A binder for this site has to satisfy mixed chemistry: greasy helical faces that need covering, an extended loop with exposed backbone, and charged side chains that are costly to take out of water. The target is a Mor transcription activator domain-containing protein from Lachnospiraceae, possibly a single domain of it, and the binder is an 80-residue minibinder. Every structure and every effect on binding described here is calculated, not measured.

Target sequence: MQSKEKAKRRYAGIYQELAEIVGDNMVRKIYERFHGMEVSMPSRLYTIEYVIERAMKENPSEWKAIARKYGYNEKYLKRLILEKIENQCQDTKKCKNEMK

Starting binder: GKSMKLRFGEDLEMEFSRSENLIRVVIRLFAPPEDQRDARAELLDLAYELVEGEDAEIEMDVYEYPDSVVVEIDIYLPPQ

The predicted pose of the binder on its target:
Amino acid sequence: MQSKEKAKRRYAGIYQELAEIVGDNMVRKIYERFHGMEVSMPSRLYTIEYVIERAMKENPSEWKAIARKYGYNEKYLKRLILEKIENQCQDTKKCKNEMK
Amino acid sequence: GKSMKLRFGEDLEMEFSRSENLIRVVIRLFAPPEDQRDARAELLDLAYELVEGEDAEIEMDVYEYPDSVVVEIDIYLPPQ
Repeated sequence: MQSKEKAKRRYAGIYQELAEIVGDNMVRKIYERFHGMEVSMPSRLYTIEYVIERAMKENPSEWKAIARKYGYNEKYLKRLILEKIENQCQDTKKCKNEMK
Repeated sequence: GKSMKLRFGEDLEMEFSRSENLIRVVIRLFAPPEDQRDARAELLDLAYELVEGEDAEIEMDVYEYPDSVVVEIDIYLPPQ
């Protein structure tokens, strides 16, 4: 039962949430490297990956509106969608000899 | 799984995520093409610093885009 205890917060603010993702060792390194630096919440609520997945469920004619809705540049979103499609196509052509 | 994305100053973004036994850190440094050699070196130095001392299997991949360089770090934690 001891391993479930999360009531005790060791780190201040966002560092505690980060430690829960990456662990104590890495959060301390992030603090040492970046403390005092301006760190901000992203201006966008949703990740580009989520937006790409949403856009891929729609006709390409909708990509401009989707980019605008989620606060991304239209050409940037289009490029990333096409890169994802190209990578999937590359996997079907010549898969398995490439290590990620 | 849990994830978080943070902006560090003007040019650096990091996304942190975790599922079960996999930690992923994606680091993007915005840089024009003429600066990307230095940006790549800087990102690899940062990635190496972040994972130093981790007792785990680590994979790193580097991706270059017209406006940025990205390092993706996968850390495979042992079970438990």

At the outset, the binder's first strand pairs with the target's loop, through backbone hydrogen bonds from Arg7 to target Ser40 and from Gly9 to target Glu38. Nonpolar side chains from its sheet rest on the target's helices, and its own helix lies beside target Lys29 and Arg33. All mutations are in the binder, and each variant is built on, and compared with, the best design so far.

Lys2 to Ile with Tyr48 to Glu is predicted to be neutral. On the first strand, Ile2 still touches target Ile21 and gives up both a salt bridge to target Glu20 and an unfavorable approach to target Lys6, changes that may cancel. Position 48, on the helix, makes no steady contact either way. The starting design stays.

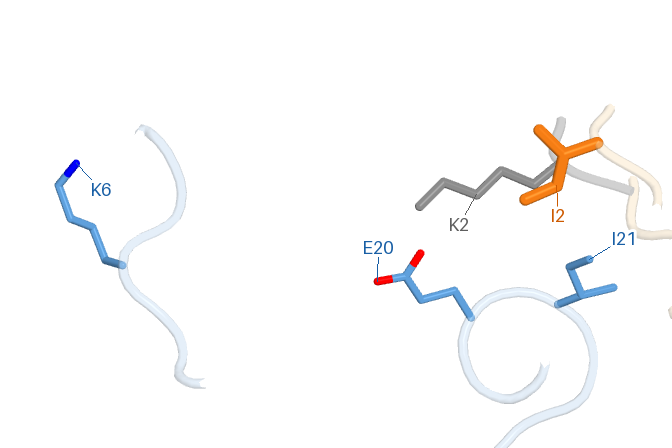
Lys2 to Ile beside target Lys6, Glu20 and Ile21, with the old side chain gray, the new one orange and target residues blue. Only one of the repeated predictions is pictured each time, with dashes for its possible hydrogen bonds; the text counts only contacts that most of the models share.

Arg28 to Phe with Leu46 to Asp is predicted to strengthen binding. Arg28, on the third strand, had no steady partner, whereas Phe28 packs against target Arg44, Tyr72 and Tyr76. On the helix, Leu46 lay against target Arg33 and Phe34; Asp46 leaves Phe34 and forms a salt bridge with Arg33, which binder Glu49 relinquishes. Both substitutions plausibly suit an arginine-bearing surface, and both are carried forward.

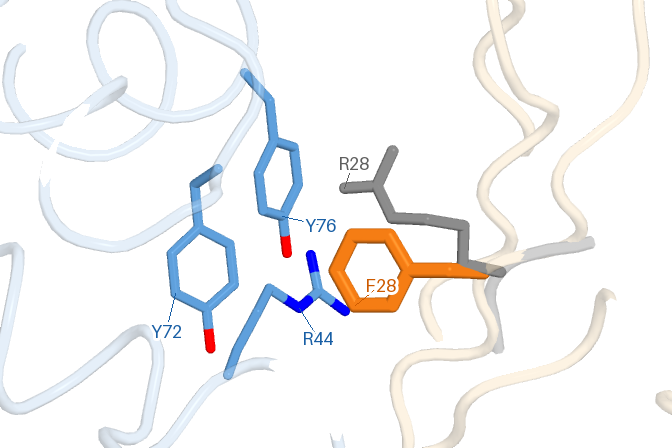
Arg28 to Phe near target Arg44, Tyr72 and Tyr76, with the old binder laid onto the new pose.

Lys5 to Ala with Tyr63 to His is far superior by the score. Lys5 hydrogen-bonded to the target's backbone at Arg44 and Tyr46, but also held its positive charge near Arg44. Ala5 touches only target Pro42, and binder Glu15 now pairs with Arg44, so relief of repulsion is a reasonable explanation. His63, on the fourth strand, still packs against target Arg79 but lacks the tyrosine's hydrogen bond in this model. Their contributions cannot be separated, and both are kept.

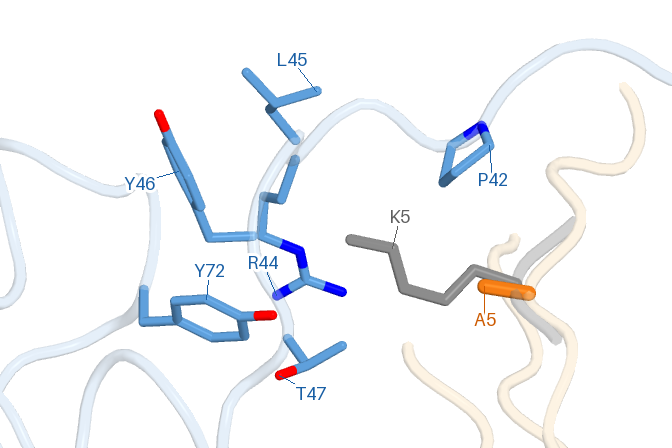
Lys5 to Ala beside target Pro42, Arg44 and Tyr46.

Phe8 to Tyr with Gly53 to Phe is predicted to be strongly deleterious. No reliable complex emerges, so only the old contacts can guide us. Phe8 sits against target Phe34 and Val39, where a hydroxyl might be buried without a partner. Gly53, in a loop, only grazes target Asn25, and a ring may not fit there. Neither is adopted.

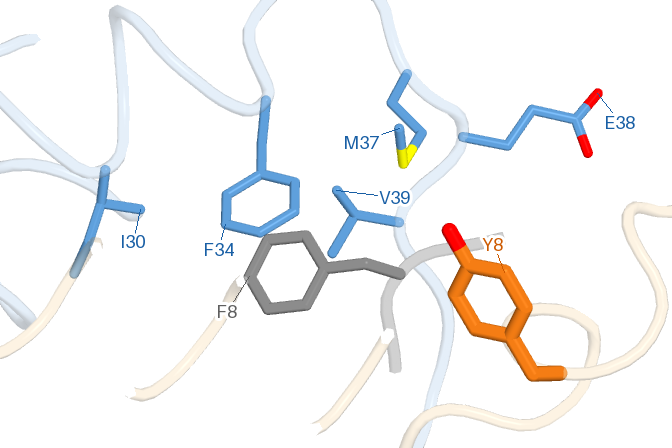
Phe8 to Tyr, overlaid on the earlier pose near target Ile30, Phe34 and Val39.

With Leu12 to Thr and Phe30 to Gln, predicted binding weakens sharply, and the binder cannot be placed with confidence. Leu12, on the second strand, covers target Phe34, which a shorter, more polar threonine would probably do poorly. Phe30 hardly reaches target Arg44, so any harm there may be indirect. The pair is discarded.

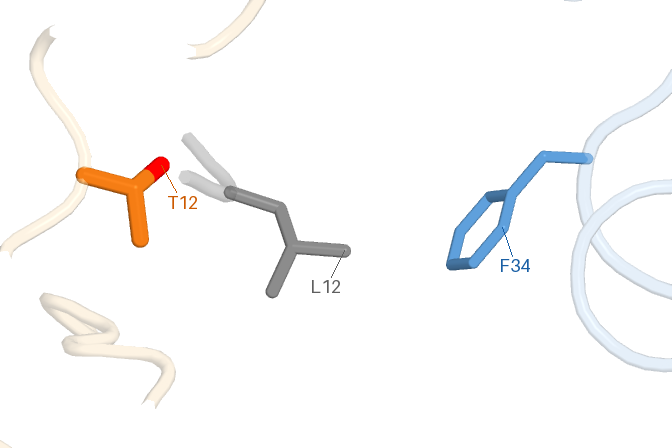
Leu12 to Thr, overlaid on the earlier pose beside target Phe34.

Ala5 to Leu with Arg7 to Ile is much inferior by the score and is dropped. Leu5 adds contact with target Arg44, while Ile7 keeps the backbone bond to target Ser40 and gains target Pro42. However, binder Glu13 loses its hold on target Pro42 and Ser43. The added nonpolar bulk may displace a useful polar contact along the loop.

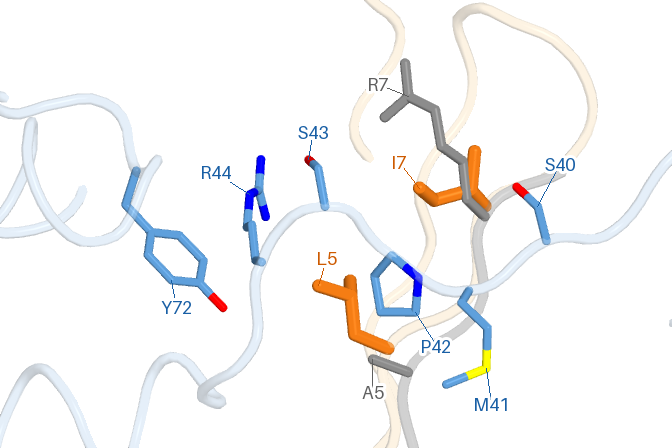
Arg7 to Ile and Ala5 to Leu along target Ser40, Pro42, Ser43 and Arg44.

Combining Phe28 to Arg, His63 to Tyr and Tyr65 to Phe is predicted to weaken binding greatly. Arg28 exchanges packing on target Arg44 and Tyr76 for a like charge beside Arg44. Tyr65, on the fourth strand, lay against target Asn73, Lys75 and Tyr76 and hydrogen-bonded to target Arg79; Phe65 lacks the hydroxyl and only skims that helix, as does Tyr63. This whole side of the interface appears to loosen, and none of the mutations is kept.

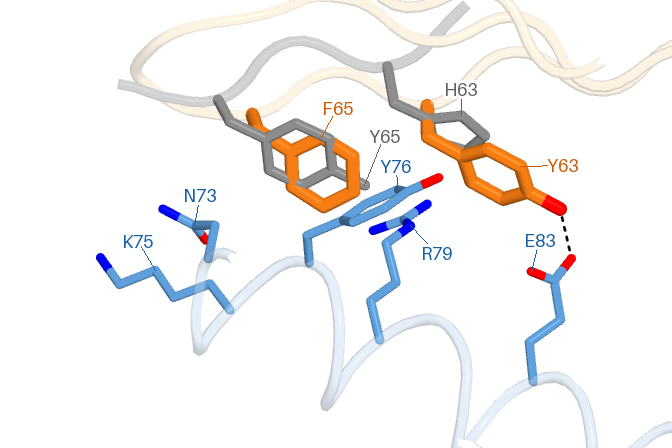
Tyr65 to Phe and His63 to Tyr facing target Asn73, Lys75, Tyr76 and Arg79.

Phe16 to His with Glu72 to Arg is predicted to be highly deleterious, leaving no dependable pose. Phe16, on the second strand, nestles among target Leu18, Val22 and Ile30, an unpromising setting for a polar ring. Glu72, on the fifth strand, forms a salt bridge with target Arg79 that arginine would presumably turn into repulsion. Either could suffice, and both are rejected.

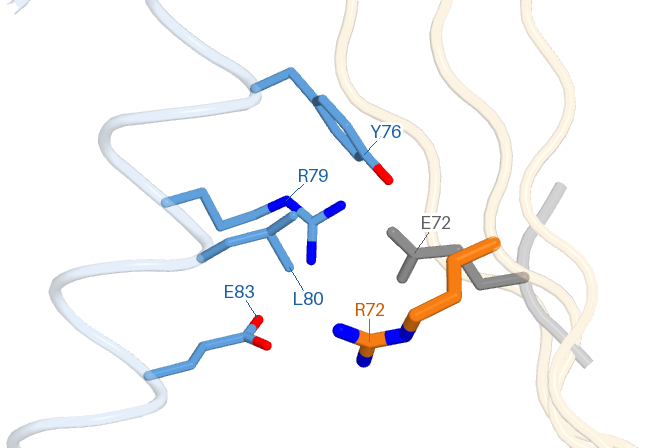
Glu72 to Arg, overlaid on the earlier pose near target Tyr76, Arg79 and Glu83.

His63 to Tyr with Tyr65 to Met is inferior by the score. Tyr63 actually gains contacts, packing on target Tyr76 and Leu80 as well as Arg79 and hydrogen-bonding to target Glu83. Met65 keeps target Asn73 and Tyr76 but loses Lys75 and the bond to Arg79, and binder Glu15 parts from target Arg44. Those losses may outweigh the gains, so His63 and Tyr65 stay.

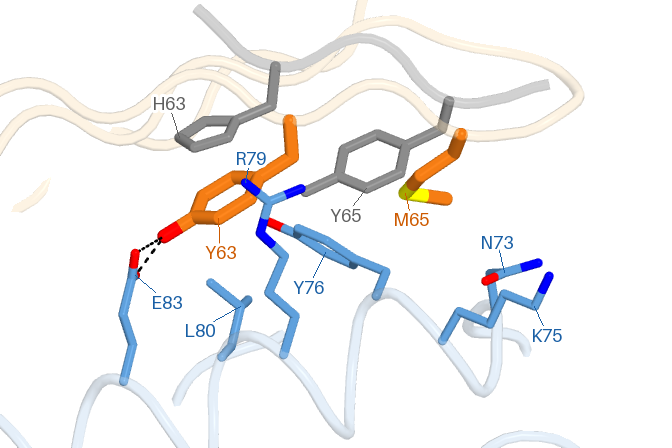
Tyr65 to Met and His63 to Tyr against target Tyr76, Arg79, Leu80 and Glu83.

Ser3 to Phe with Leu6 to Met is predicted to weaken binding severely, and no convincing complex forms. Leu6 fits against target Ile14 and Val39, where a longer, more flexible chain may sit less well. Ser3 only brushes target Ile21, so the old contacts say little about a ring there. Neither goes forward.

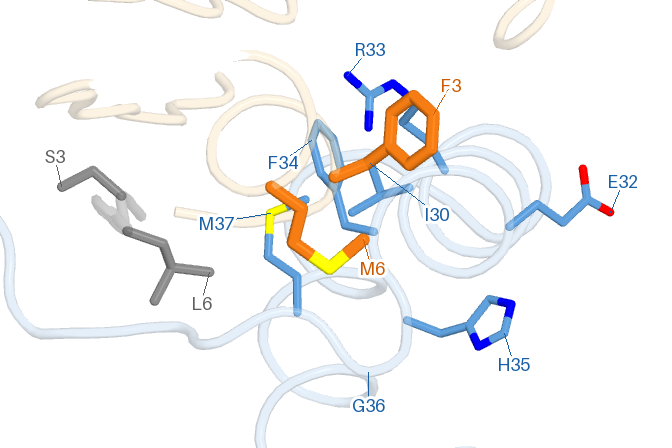
Leu6 to Met and Ser3 to Phe, overlaid on the earlier pose with target Ile30, Arg33 and Phe34 drawn.

For Met4 to Ile with Arg7 to Leu, the score is far inferior and the pose is uncertain. Met4 reaches across target Ile14, Glu17 and Leu18, which a shorter, branched side chain may not manage. Arg7 binds through its backbone, so its contacts offer no clear reason to prefer it. Both original residues remain.

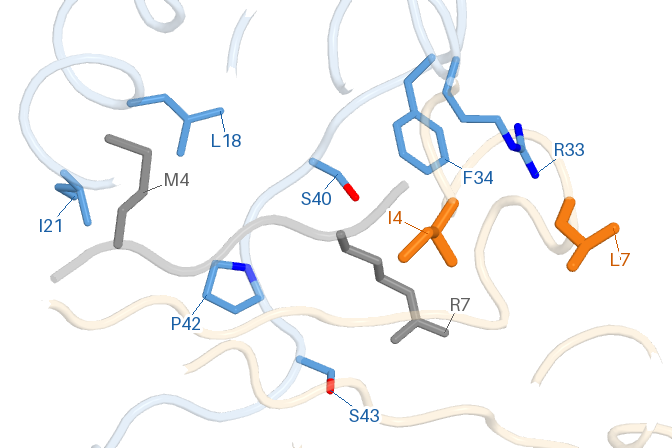
Arg7 to Leu and Met4 to Ile, overlaid on the earlier pose with target Leu18, Ile21, Ser40 and Pro42.

Arg7 to Lys with Tyr65 to Trp is predicted to be very deleterious and is set aside. Lys7 preserves both the charge and the backbone bond to target Ser40. Trp65 packs on target Tyr76 and Arg79 but loses Asn73, Lys75 and the hydrogen bond, while binder Glu15 and Phe28 come away from target Arg44. Suspicion falls on the larger ring, although no replacement of Arg7 has fared well either.

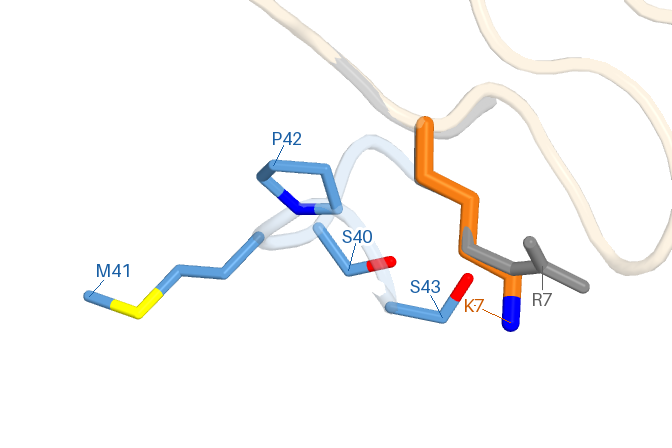
Arg7 to Lys beside target Ser40, Met41 and Pro42.

Leu50 to Val with Asp67 to Glu is predicted to weaken binding. On the helix, Leu50 touched target Lys29 and Ile30; Val50 trades Ile30 for target Asn25 and Met26. In its loop, Glu67 loses the hydrogen bond that aspartate made to target Asn73, and binder Tyr65 loses its bond to target Arg79. Side-chain length seems to matter at one or both positions, and neither mutation is retained.

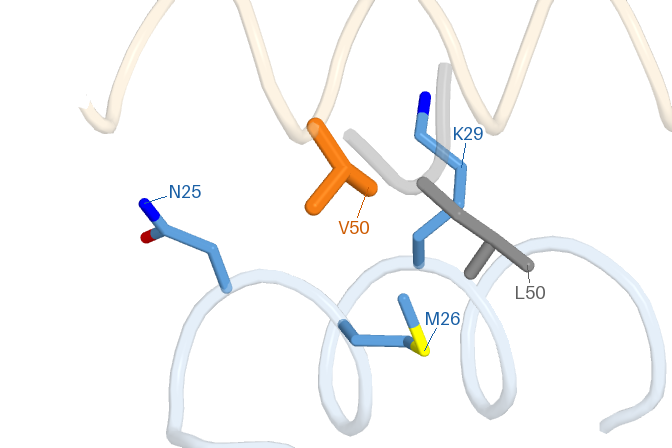
Leu50 to Val near target Asn25, Met26 and Lys29, with the old binder laid onto the new pose.

Phe16 to Tyr with Ile23 to Pro is far inferior by the score, with no trustworthy pose. Tyrosine would bring a hydroxyl among target Leu18, Val22 and Ile30. Ile23 packs on target Val22 from the third strand, where proline would remove a backbone NH and could disrupt the sheet. Both are abandoned.

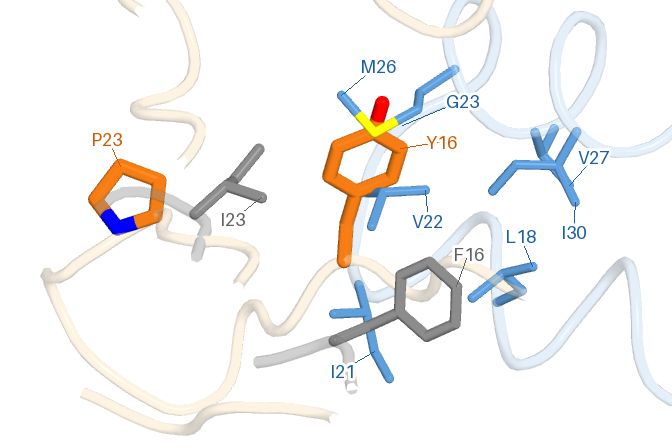
Phe16 to Tyr and Ile23 to Pro, overlaid on the earlier pose near target Leu18, Val22 and Ile30.

Arg24 to Glu, Gly53 to Asp and Val71 to Ile together are predicted to be beneficial. Where glycine hardly met the target, Asp53 packs on target Asn25 and forms a salt bridge with target Lys29. Binder Phe8 and Glu52 also gain packing on target Ile30 and Lys29, respectively, though Glu49 and Leu50 let go of Lys29. Positions 24 and 71 have no steady target contact before or after, making Asp53 the likeliest, but unproven, contributor. This becomes the best design so far.

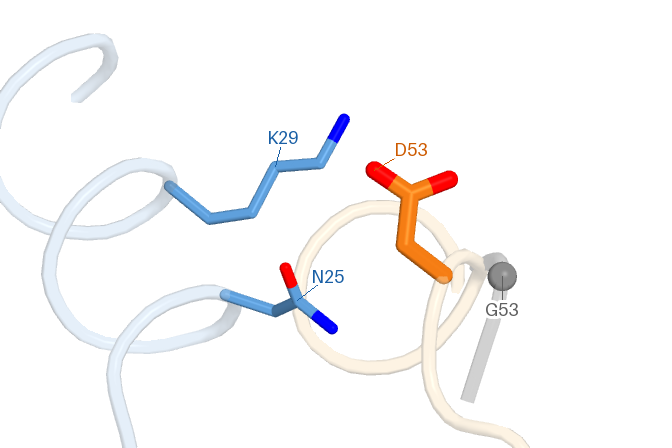
Gly53 to Asp beside target Asn25 and Lys29.

Leu6 to Thr, Phe16 to Leu and Glu52 to Asp are jointly predicted to weaken binding drastically, and give no credible complex. Each shortens an engaged side chain: Leu6 on target Ile14 and Val39, Phe16 among target Leu18, Val22 and Ile30, and Glu52 in a salt bridge with target Lys29. Leucine stays nonpolar, so if position 16 is responsible, size or shape matters as well as polarity. None is taken up.

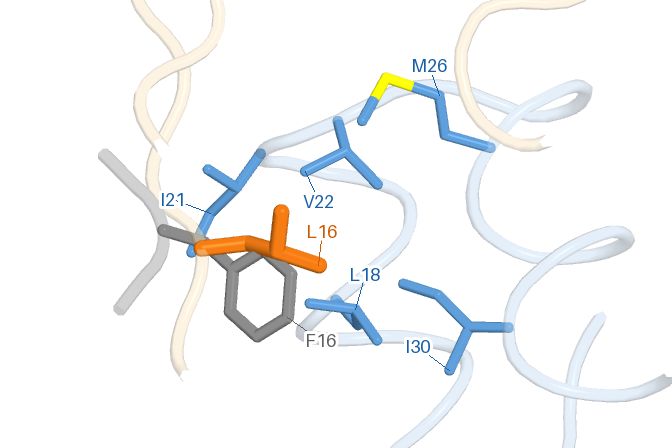
Phe16 to Leu, overlaid on the earlier pose among target Leu18, Val22 and Ile30.

The best design overall carries Ala5, Glu24, Phe28, Asp46, Asp53, His63 and Ile71. It is far superior to the start by the score, and its interface is modelled with confidence.

Final binder: GKSMALRFGEDLEMEFSRSENLIEVVIFLFAPPEDQRDARAELLDDAYELVEDEDAEIEMDVHEYPDSVVIEIDIYLPPQ

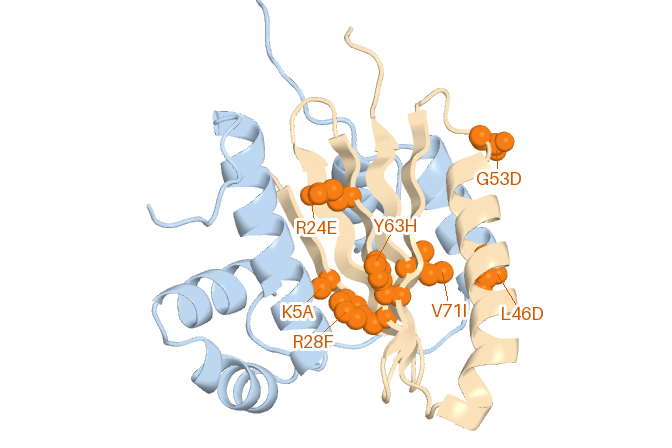
The whole final complex, with the target pale blue, the binder pale orange and side chains that differ from the start as orange spheres.

The predictions favor a binder that pairs its backbone with target Glu38 and Ser40 and covers the adjoining hydrophobic surface with closely fitted nonpolar side chains: Met4 and Leu6 on target Ile14, Phe8 and Leu12 on target Phe34, and Phe16 and Ile23 around target Val22. Around this core they favor binder carboxylates facing the target's basic residues: Glu13 and Glu15 at Arg44, Asp46 at Arg33, Glu52 and Asp53 at Lys29, and Glu72 at Arg79. Toward the target's Tyr76 and Arg79, they prefer the rings of Phe28, His63 and Tyr65, with Asp67 bonding to target Asn73 and a small Ala5 beside target Pro42. They argue against positive charge near target Arg44 or Arg79, polar or shortened side chains in the core, proline in the sheet, and replacing binder Arg7 or Tyr65. Because mutations were always made in combination, these preferences are firmer as a pattern than at any single position.